Student: The binder covers a patch of helices and loops on bacterial dihydrofolate reductase, where nonpolar side chains and exposed backbone lie among charged residues.

The target sequence: MKLTLIAAIGKNRELGKNNDMIWHLPQDLKFFRQETSGHTIVMGRKTFESLPGKLPKRHHVVISRTCKDLGEDIEMCESVEEFMKRYKDVDEEIYCIGGGMIYSEMLKYASRLVLTQIDADADAEVYFPEFDESLYNKKILSNIEENGVFYQHVEYTLK

The starting minibinder: MSRLRRRWLEWVRKNQSPEMYELAKKKYQKFLEYVGTDDHPEYAIRFFARRKLGYNQKRINRLVEKLKQ

Backbone model:
Amino acid sequence: MKLTLIAAIGKNRELGKNNDMIWHLPQDLKFFRQETSGHTIVMGRKTFESLPGKLPKRHHVVISRTCKDLGEDIEMCESVEEFMKRYKDVDEEIYCIGGGMIYSEMLKYASRLVLTQIDADADAEVYFPEFDESLYNKKILSNIEENGVFYQHVEYTLK
Amino acid sequence: MSRLRRRWLEWVRKNQSPEMYELAKKKYQKFLEYVGTDDHPEYAIRFFARRKLGYNQKRINRLVEKLKQ
């Protein structure tokens, strides 16, 4: 498995409240769609509950210790360890889409981070984990201004 | 706007609370932004009916079939 963490974060790694960003960034949603379409996406229960609907062309894996069934074609895992056991030797790229606890637990397994880095701050209850940028090759994929907000799509790959 | 989207939102307006109707509109708009097209209205409708209305699969199927007529 190749594990990629994909997230949108503010200057201080703000993820937002209830897994919703406070910035309306349509081009970032298009980027997310382009990156994740055709791939397995793994997420925590709260992130799944925040989705606006089942996302086409993506296999959904939801990590929850207490919930056993979230509907047809939703794969349940009880923990990140269980997820890693199932997917460790699977030959595919898998995107972790959050939230903050799941990002924190998965960071040590990730070979790639694809971050939307927003040049703004906000009040937040949930944060993306700190990581040592010096361990990664950094590539700026795009520079965007929309809705009064400057942001970059940035790829970090382990050296 | 797809015909199924329009009939869905009208059904919610008539059959659910005003708060639920505003939520359905917001979630559908967000769905369109995530998906990039209105070619998958059932994915939003079925998800909302299950997660926000608490409907079981049989009830969701009947609702969707009614909306498609």

Tutor: Its second helix lies against target L29, F32, P52 and L55, and its third meets the stretch from target F48 to P56. All structures and binding outcomes here are computed, not measured. Each design is built on and compared with the baseline, the best so far.

Student: Binder A44 grazes target P52 and G53, while binder F47 rests on target F48, L51, G53 and K54. How does binding shift, if at all, with A44->M and F47->Y?

Tutor: Predicted binding shifts sharply downward, and no reliable pose emerges. Both side chains grow, so crowding is plausible, but neither can be singled out.

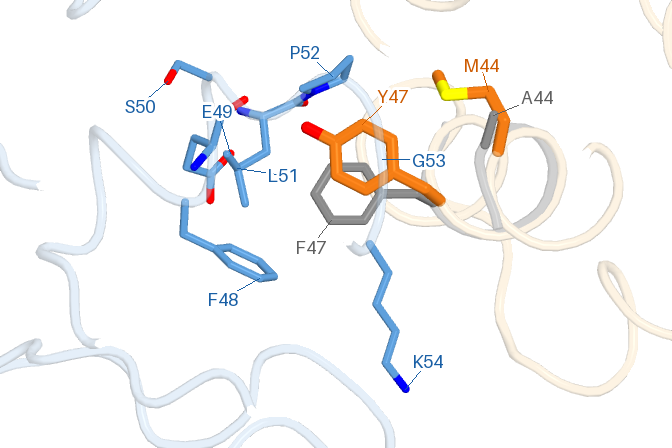
A44->M and F47->Y overlaid on the baseline pose near target F48 to K54, with old side chains gray, new ones orange and target residues blue. The close-ups each come from a single predicted structure, whose polar contacts are dashed; the description keeps to bonds found in a majority of the models.

Student: Binder E33 hydrogen-bonds to target H24 and, through its backbone, to target R33. Would dropping E33->R with A44->G mean missing a better binder?

Tutor: No, predicted binding declines steeply, leaving the placement uncertain. Arginine might repel target R33, and glycine might loosen the binder's third helix.

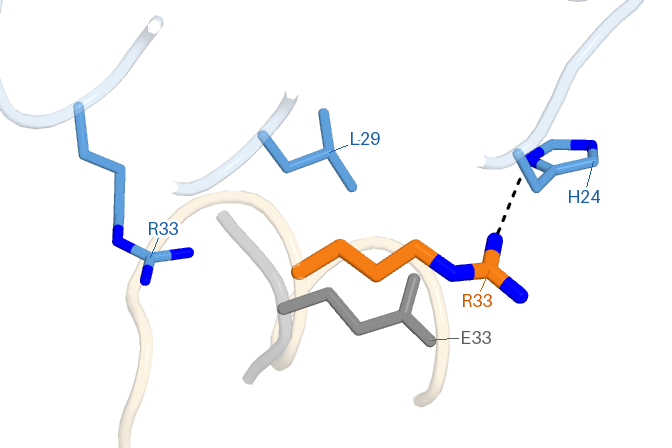
E33->R beside target H24, L29 and R33.

Student: Binder Y34 sits against target L29, F32, P52 and L55, and binder H40 against target P56. What is the net effect of Y34->R and H40->S?

Tutor: A large predicted loss, without a dependable pose. A charge probably suits that nonpolar patch poorly, and serine may fall short of the proline.

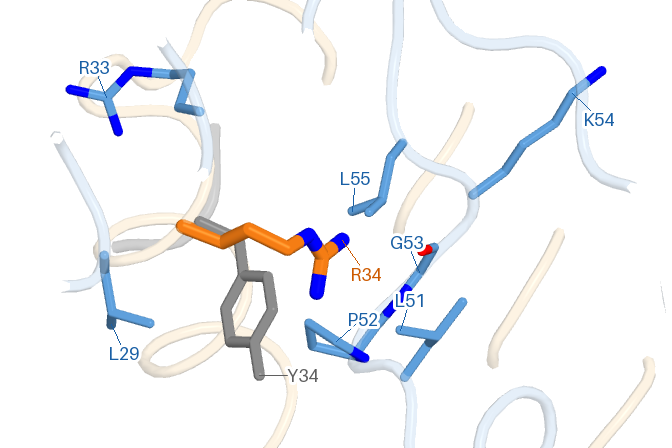
Y34->R overlaid on the baseline pose near target L29, R33, P52 and L55.

Student: True or false: F47->V, at the ring touching target F48, with K52->S, at a lysine lacking steady contact, would cost binding.

Tutor: True, binding is predicted to fall, and the pose is unclear. Valine may be too short to replace the ring, though the lysine's removal could also matter.

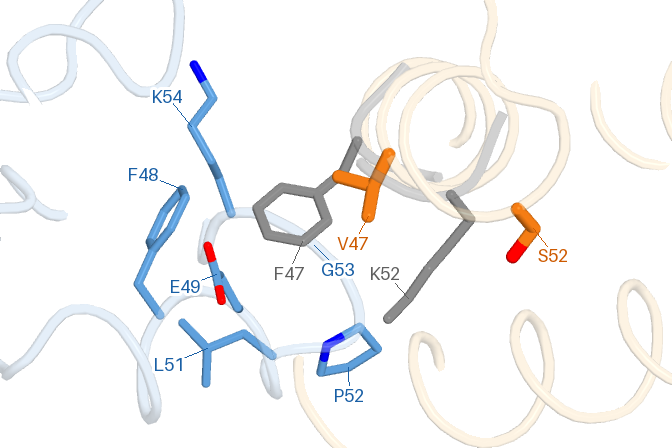
F47->V and K52->S with target F48, E49 and L51 to K54.

Student: Does E33->Q, at the glutamate bonded to target H24, cost us anything?

Tutor: No, predicted binding holds about level, and the baseline stays. Glutamine touches target H24 without the hydrogen bond, suggesting that neither that bond nor the negative charge is essential.

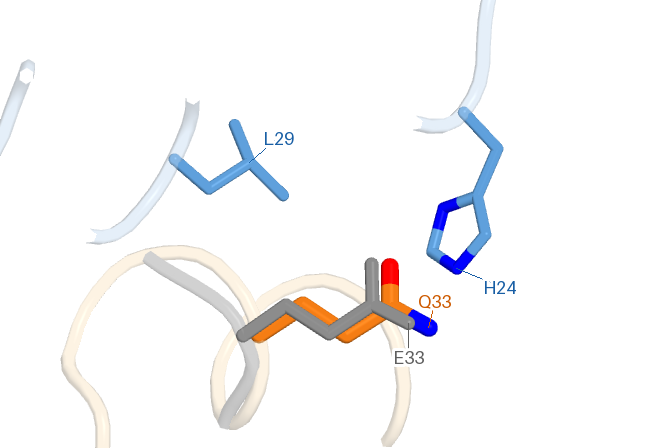
E33->Q beside target H24 and L29.

Student: Binder Y43 leans on target K54 and P56. How does binding shift with Y43->H?

Tutor: Upward in the prediction, making this the baseline. Histidine keeps both contacts and hydrogen-bonds to the backbone of target K54, while the two backbones also bond. The smaller ring probably allows a closer fit. Elsewhere, a backbone bond to target R33 passes from binder E33 to V35, and binder Y34 loses touch with target F32.

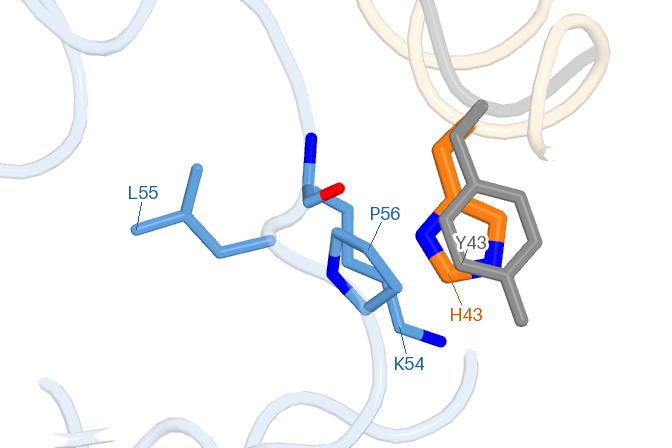
Y43->H beside target K54, L55 and P56.

Student: Binder F31 covers target P52 and G53, and binder H43 has those bonds to target K54. Would I miss a better binder by skipping F31->L with H43->Y?

Tutor: No, expected binding is far weaker, with no trustworthy pose. Restoring tyrosine presumably gives up histidine's advantage, and leucine may cover the proline and glycine less well than a flat ring.

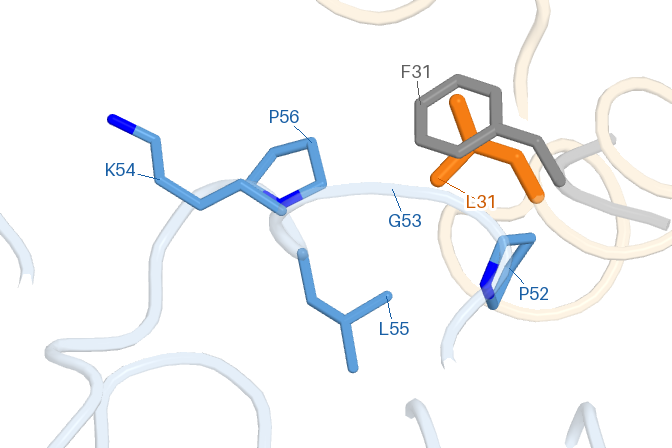
F31->L beside target P52 to P56.

Student: Binder E33 now only brushes target H24, L29 and R33, as binder A44 does target P52 and G53. What is the net effect of E33->W with A44->K?

Tutor: A heavy predicted loss, with no settled arrangement to inspect. Light contact need not mean spare room, and either larger residue might fail to fit.

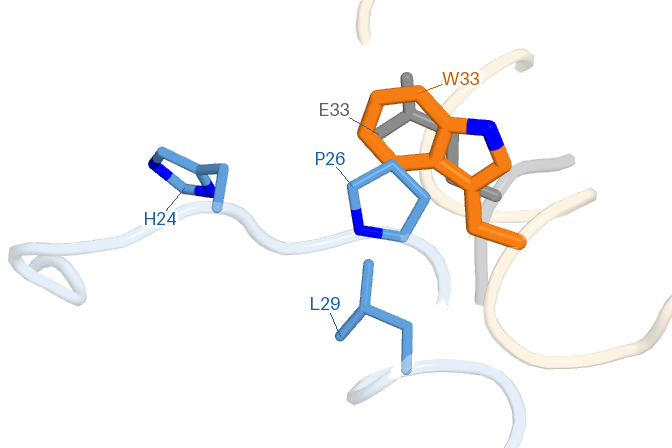
E33->W beside target H24, P26 and L29.

Student: Binder K27 skims target P52, while binder V35 touches target P56 and bonds through its backbone to target R33. True or false: K27->R with V35->I costs binding.

Tutor: True, modelled binding weakens. The arginine hydrogen-bonds to the backbone of target L51, and isoleucine still touches target P56. However, binder positions 34 and 35 lose their backbone bonds to target R33, while binder E33 regains one. The extra bulk may nudge the helix end.

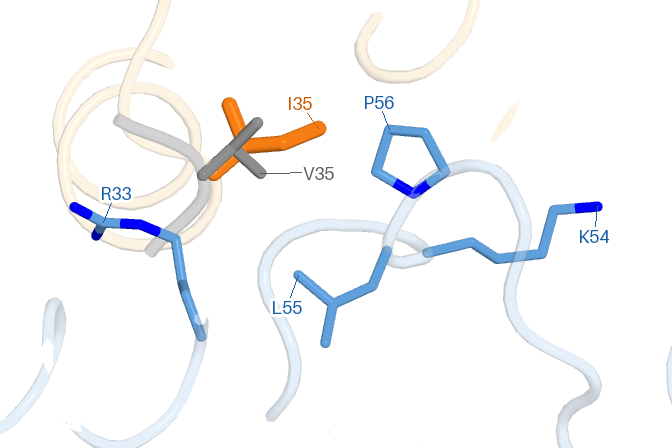
V35->I beside target R33, K54, L55 and P56.

Student: Back at the two lightly touching binder positions, does E33->W with A44->W cost anything?

Tutor: Yes, a great deal of predicted binding, and the pose is unresolved. Tryptophan at binder position 44 could hold the helix away from target P52 and G53, but the other tryptophan could equally be responsible.

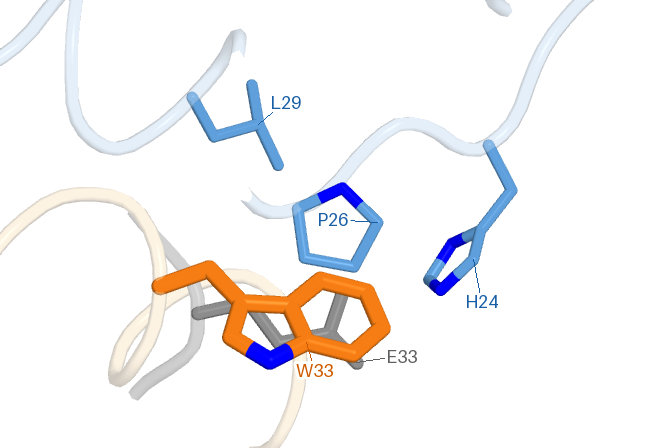
E33->W with target H24, P26 and L29 nearby.

Student: Binder G36, in a loop, just reaches target R33, and binder R50 rests on target G71. How does binding move with G36->S and R50->L?

Tutor: Far downward in the prediction, with no convincing placement. The loop may need glycine's flexibility, or leucine may suit the interface edge less than a long polar side chain.

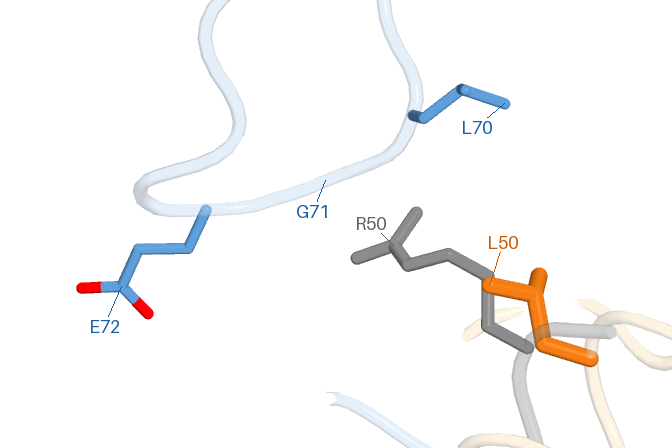
R50->L beside target L70, G71 and E72.

Student: I'm tempted to drop G36->P, at that same glycine by target R33. Would I miss a better binder?

Tutor: No, drop it; computed binding falls greatly, and no clear pose remains. Proline restricts the backbone and probably disrupts the turn after the second helix.

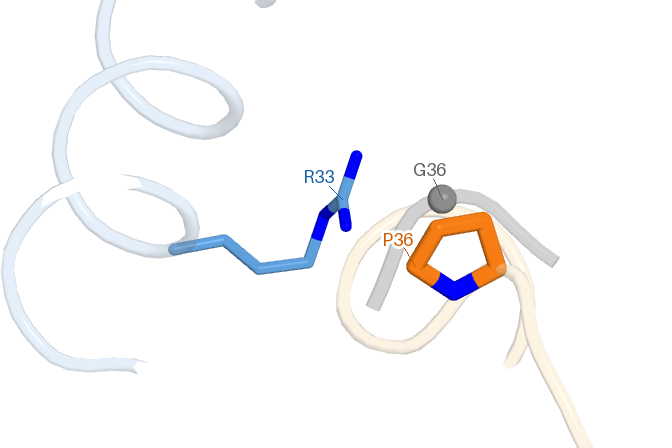
G36->P beside target R33.

Student: What is the net effect of V35->Y, at the valine contacting target P56 and R33?

Tutor: A large loss in predicted binding. There is no reliable pose to explain it, but the ring is probably too big for the space.

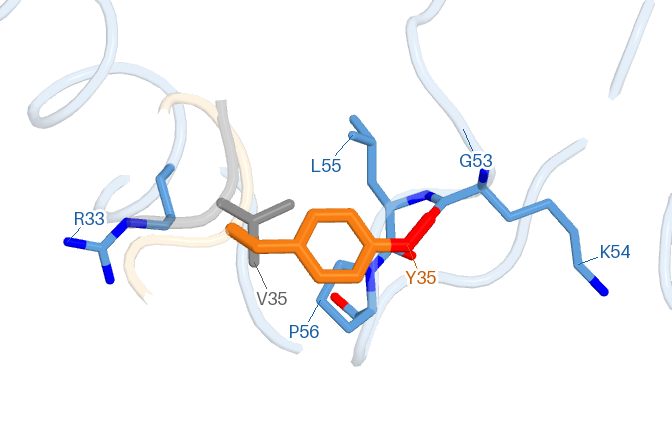
V35->Y beside target R33 and G53 to P56.

Student: Binder F47 still lies on target F48, L51, G53 and K54. Binder R51 forms a salt bridge with target E49 but sits near the like-charged target R45. True or false: F47->H with R51->V costs binding.

Tutor: False; predicted binding rises greatly, and both changes join the baseline. Histidine hydrogen-bonds to the backbone of target F48 and L51 while touching target F48 and G53. Valine rests against target E49. Binder Y34 regains target F32, and binder R50 touches target L70 and bonds to its backbone. Satisfying exposed backbone and easing charge repulsion may both help, but their shares cannot be separated.

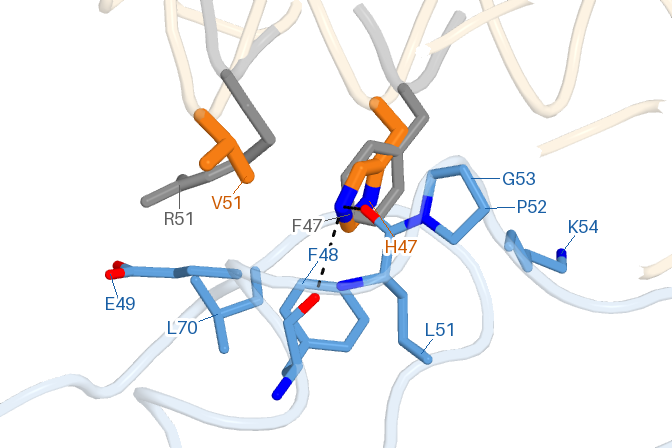
F47->H and R51->V with target F48, E49, L51, G53 and L70.

Student: Binder Y34 contacts target L29, F32, P52 and L55, with a backbone bond to target R33, and binder H47 holds the target backbone. Does Y34->F with H47->R cost anything?

Tutor: Yes, the predicted loss is large. Yet phenylalanine keeps those contacts and adds target L51, and arginine keeps the hydrogen bonds, lying against target P52 instead of F48. Binder R50 trades target L70 for a salt bridge with target E49, which binder V51 no longer touches. These contacts don't readily explain so large a loss.

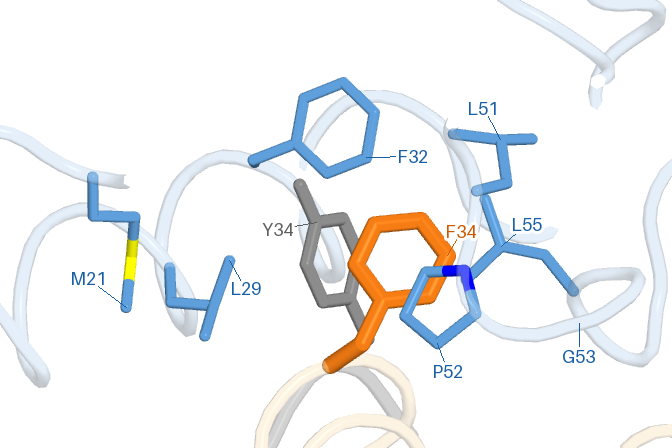
Y34->F among target M21, L29, F32, L51, P52 and L55.

Student: With binder Y34 on that same patch and binder V51 against target E49, how does binding shift with Y34->M and V51->Y?

Tutor: It is predicted to shift upward, so both are kept. Methionine holds the same nonpolar contacts, and its backbone bonds to target R58 instead of R33. The new tyrosine reaches target F48 as well as E49. Binder E33 settles against target P26 and L29, and binder H47 gains target P52, though binder R50 loses target L70. A flexible chain in the patch and a broader ring at the edge may each contribute.

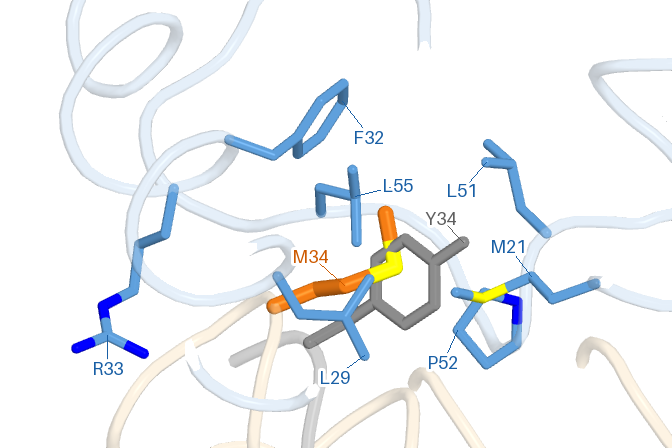
Y34->M among target M21, L29, F32, R33, P52 and L55.

Student: Which design comes out best overall?

Tutor: That one, carrying Y34->M, Y43->H, F47->H and R51->Y relative to the start. It is predicted to bind far better than the start, with a confidently modelled interface.

Its sequence: MSRLRRRWLEWVRKNQSPEMYELAKKKYQKFLEMVGTDDHPEHAIRHFARYKLGYNQKRINRLVEKLKQ

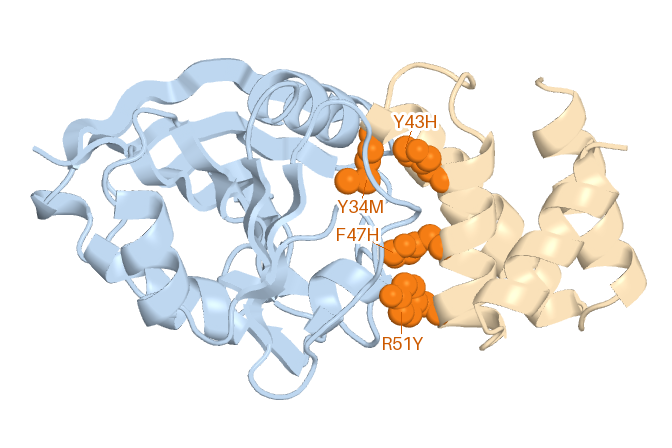
The whole final complex, with the target pale blue, the binder pale orange and side chains that differ from the start as orange spheres.

Student: So what does this target want from a binder?

Tutor: The predictions favor compact rings that can hydrogen-bond to its exposed backbone: histidine at binder position 43 for target K54, and at 47 for target F48. Only the gain at 43 is isolated by a single change.

Around these they favor nonpolar cover, with binder F31 over target P52 and G53, binder M34 against target L29, F32, P52 and L55, and the small binder V35 on target P56. The best designs have an uncharged residue at binder position 51, where tyrosine spans target F48 and E49. Binder position 33 accepts glutamate or glutamine.

They argue against tyrosine at binder position 35 and proline at 36. With less certainty, because those changes come in pairs, they also discourage replacing binder A44, putting arginine at 34 or 47, and trading the rings at 31 or 47 for smaller aliphatic side chains.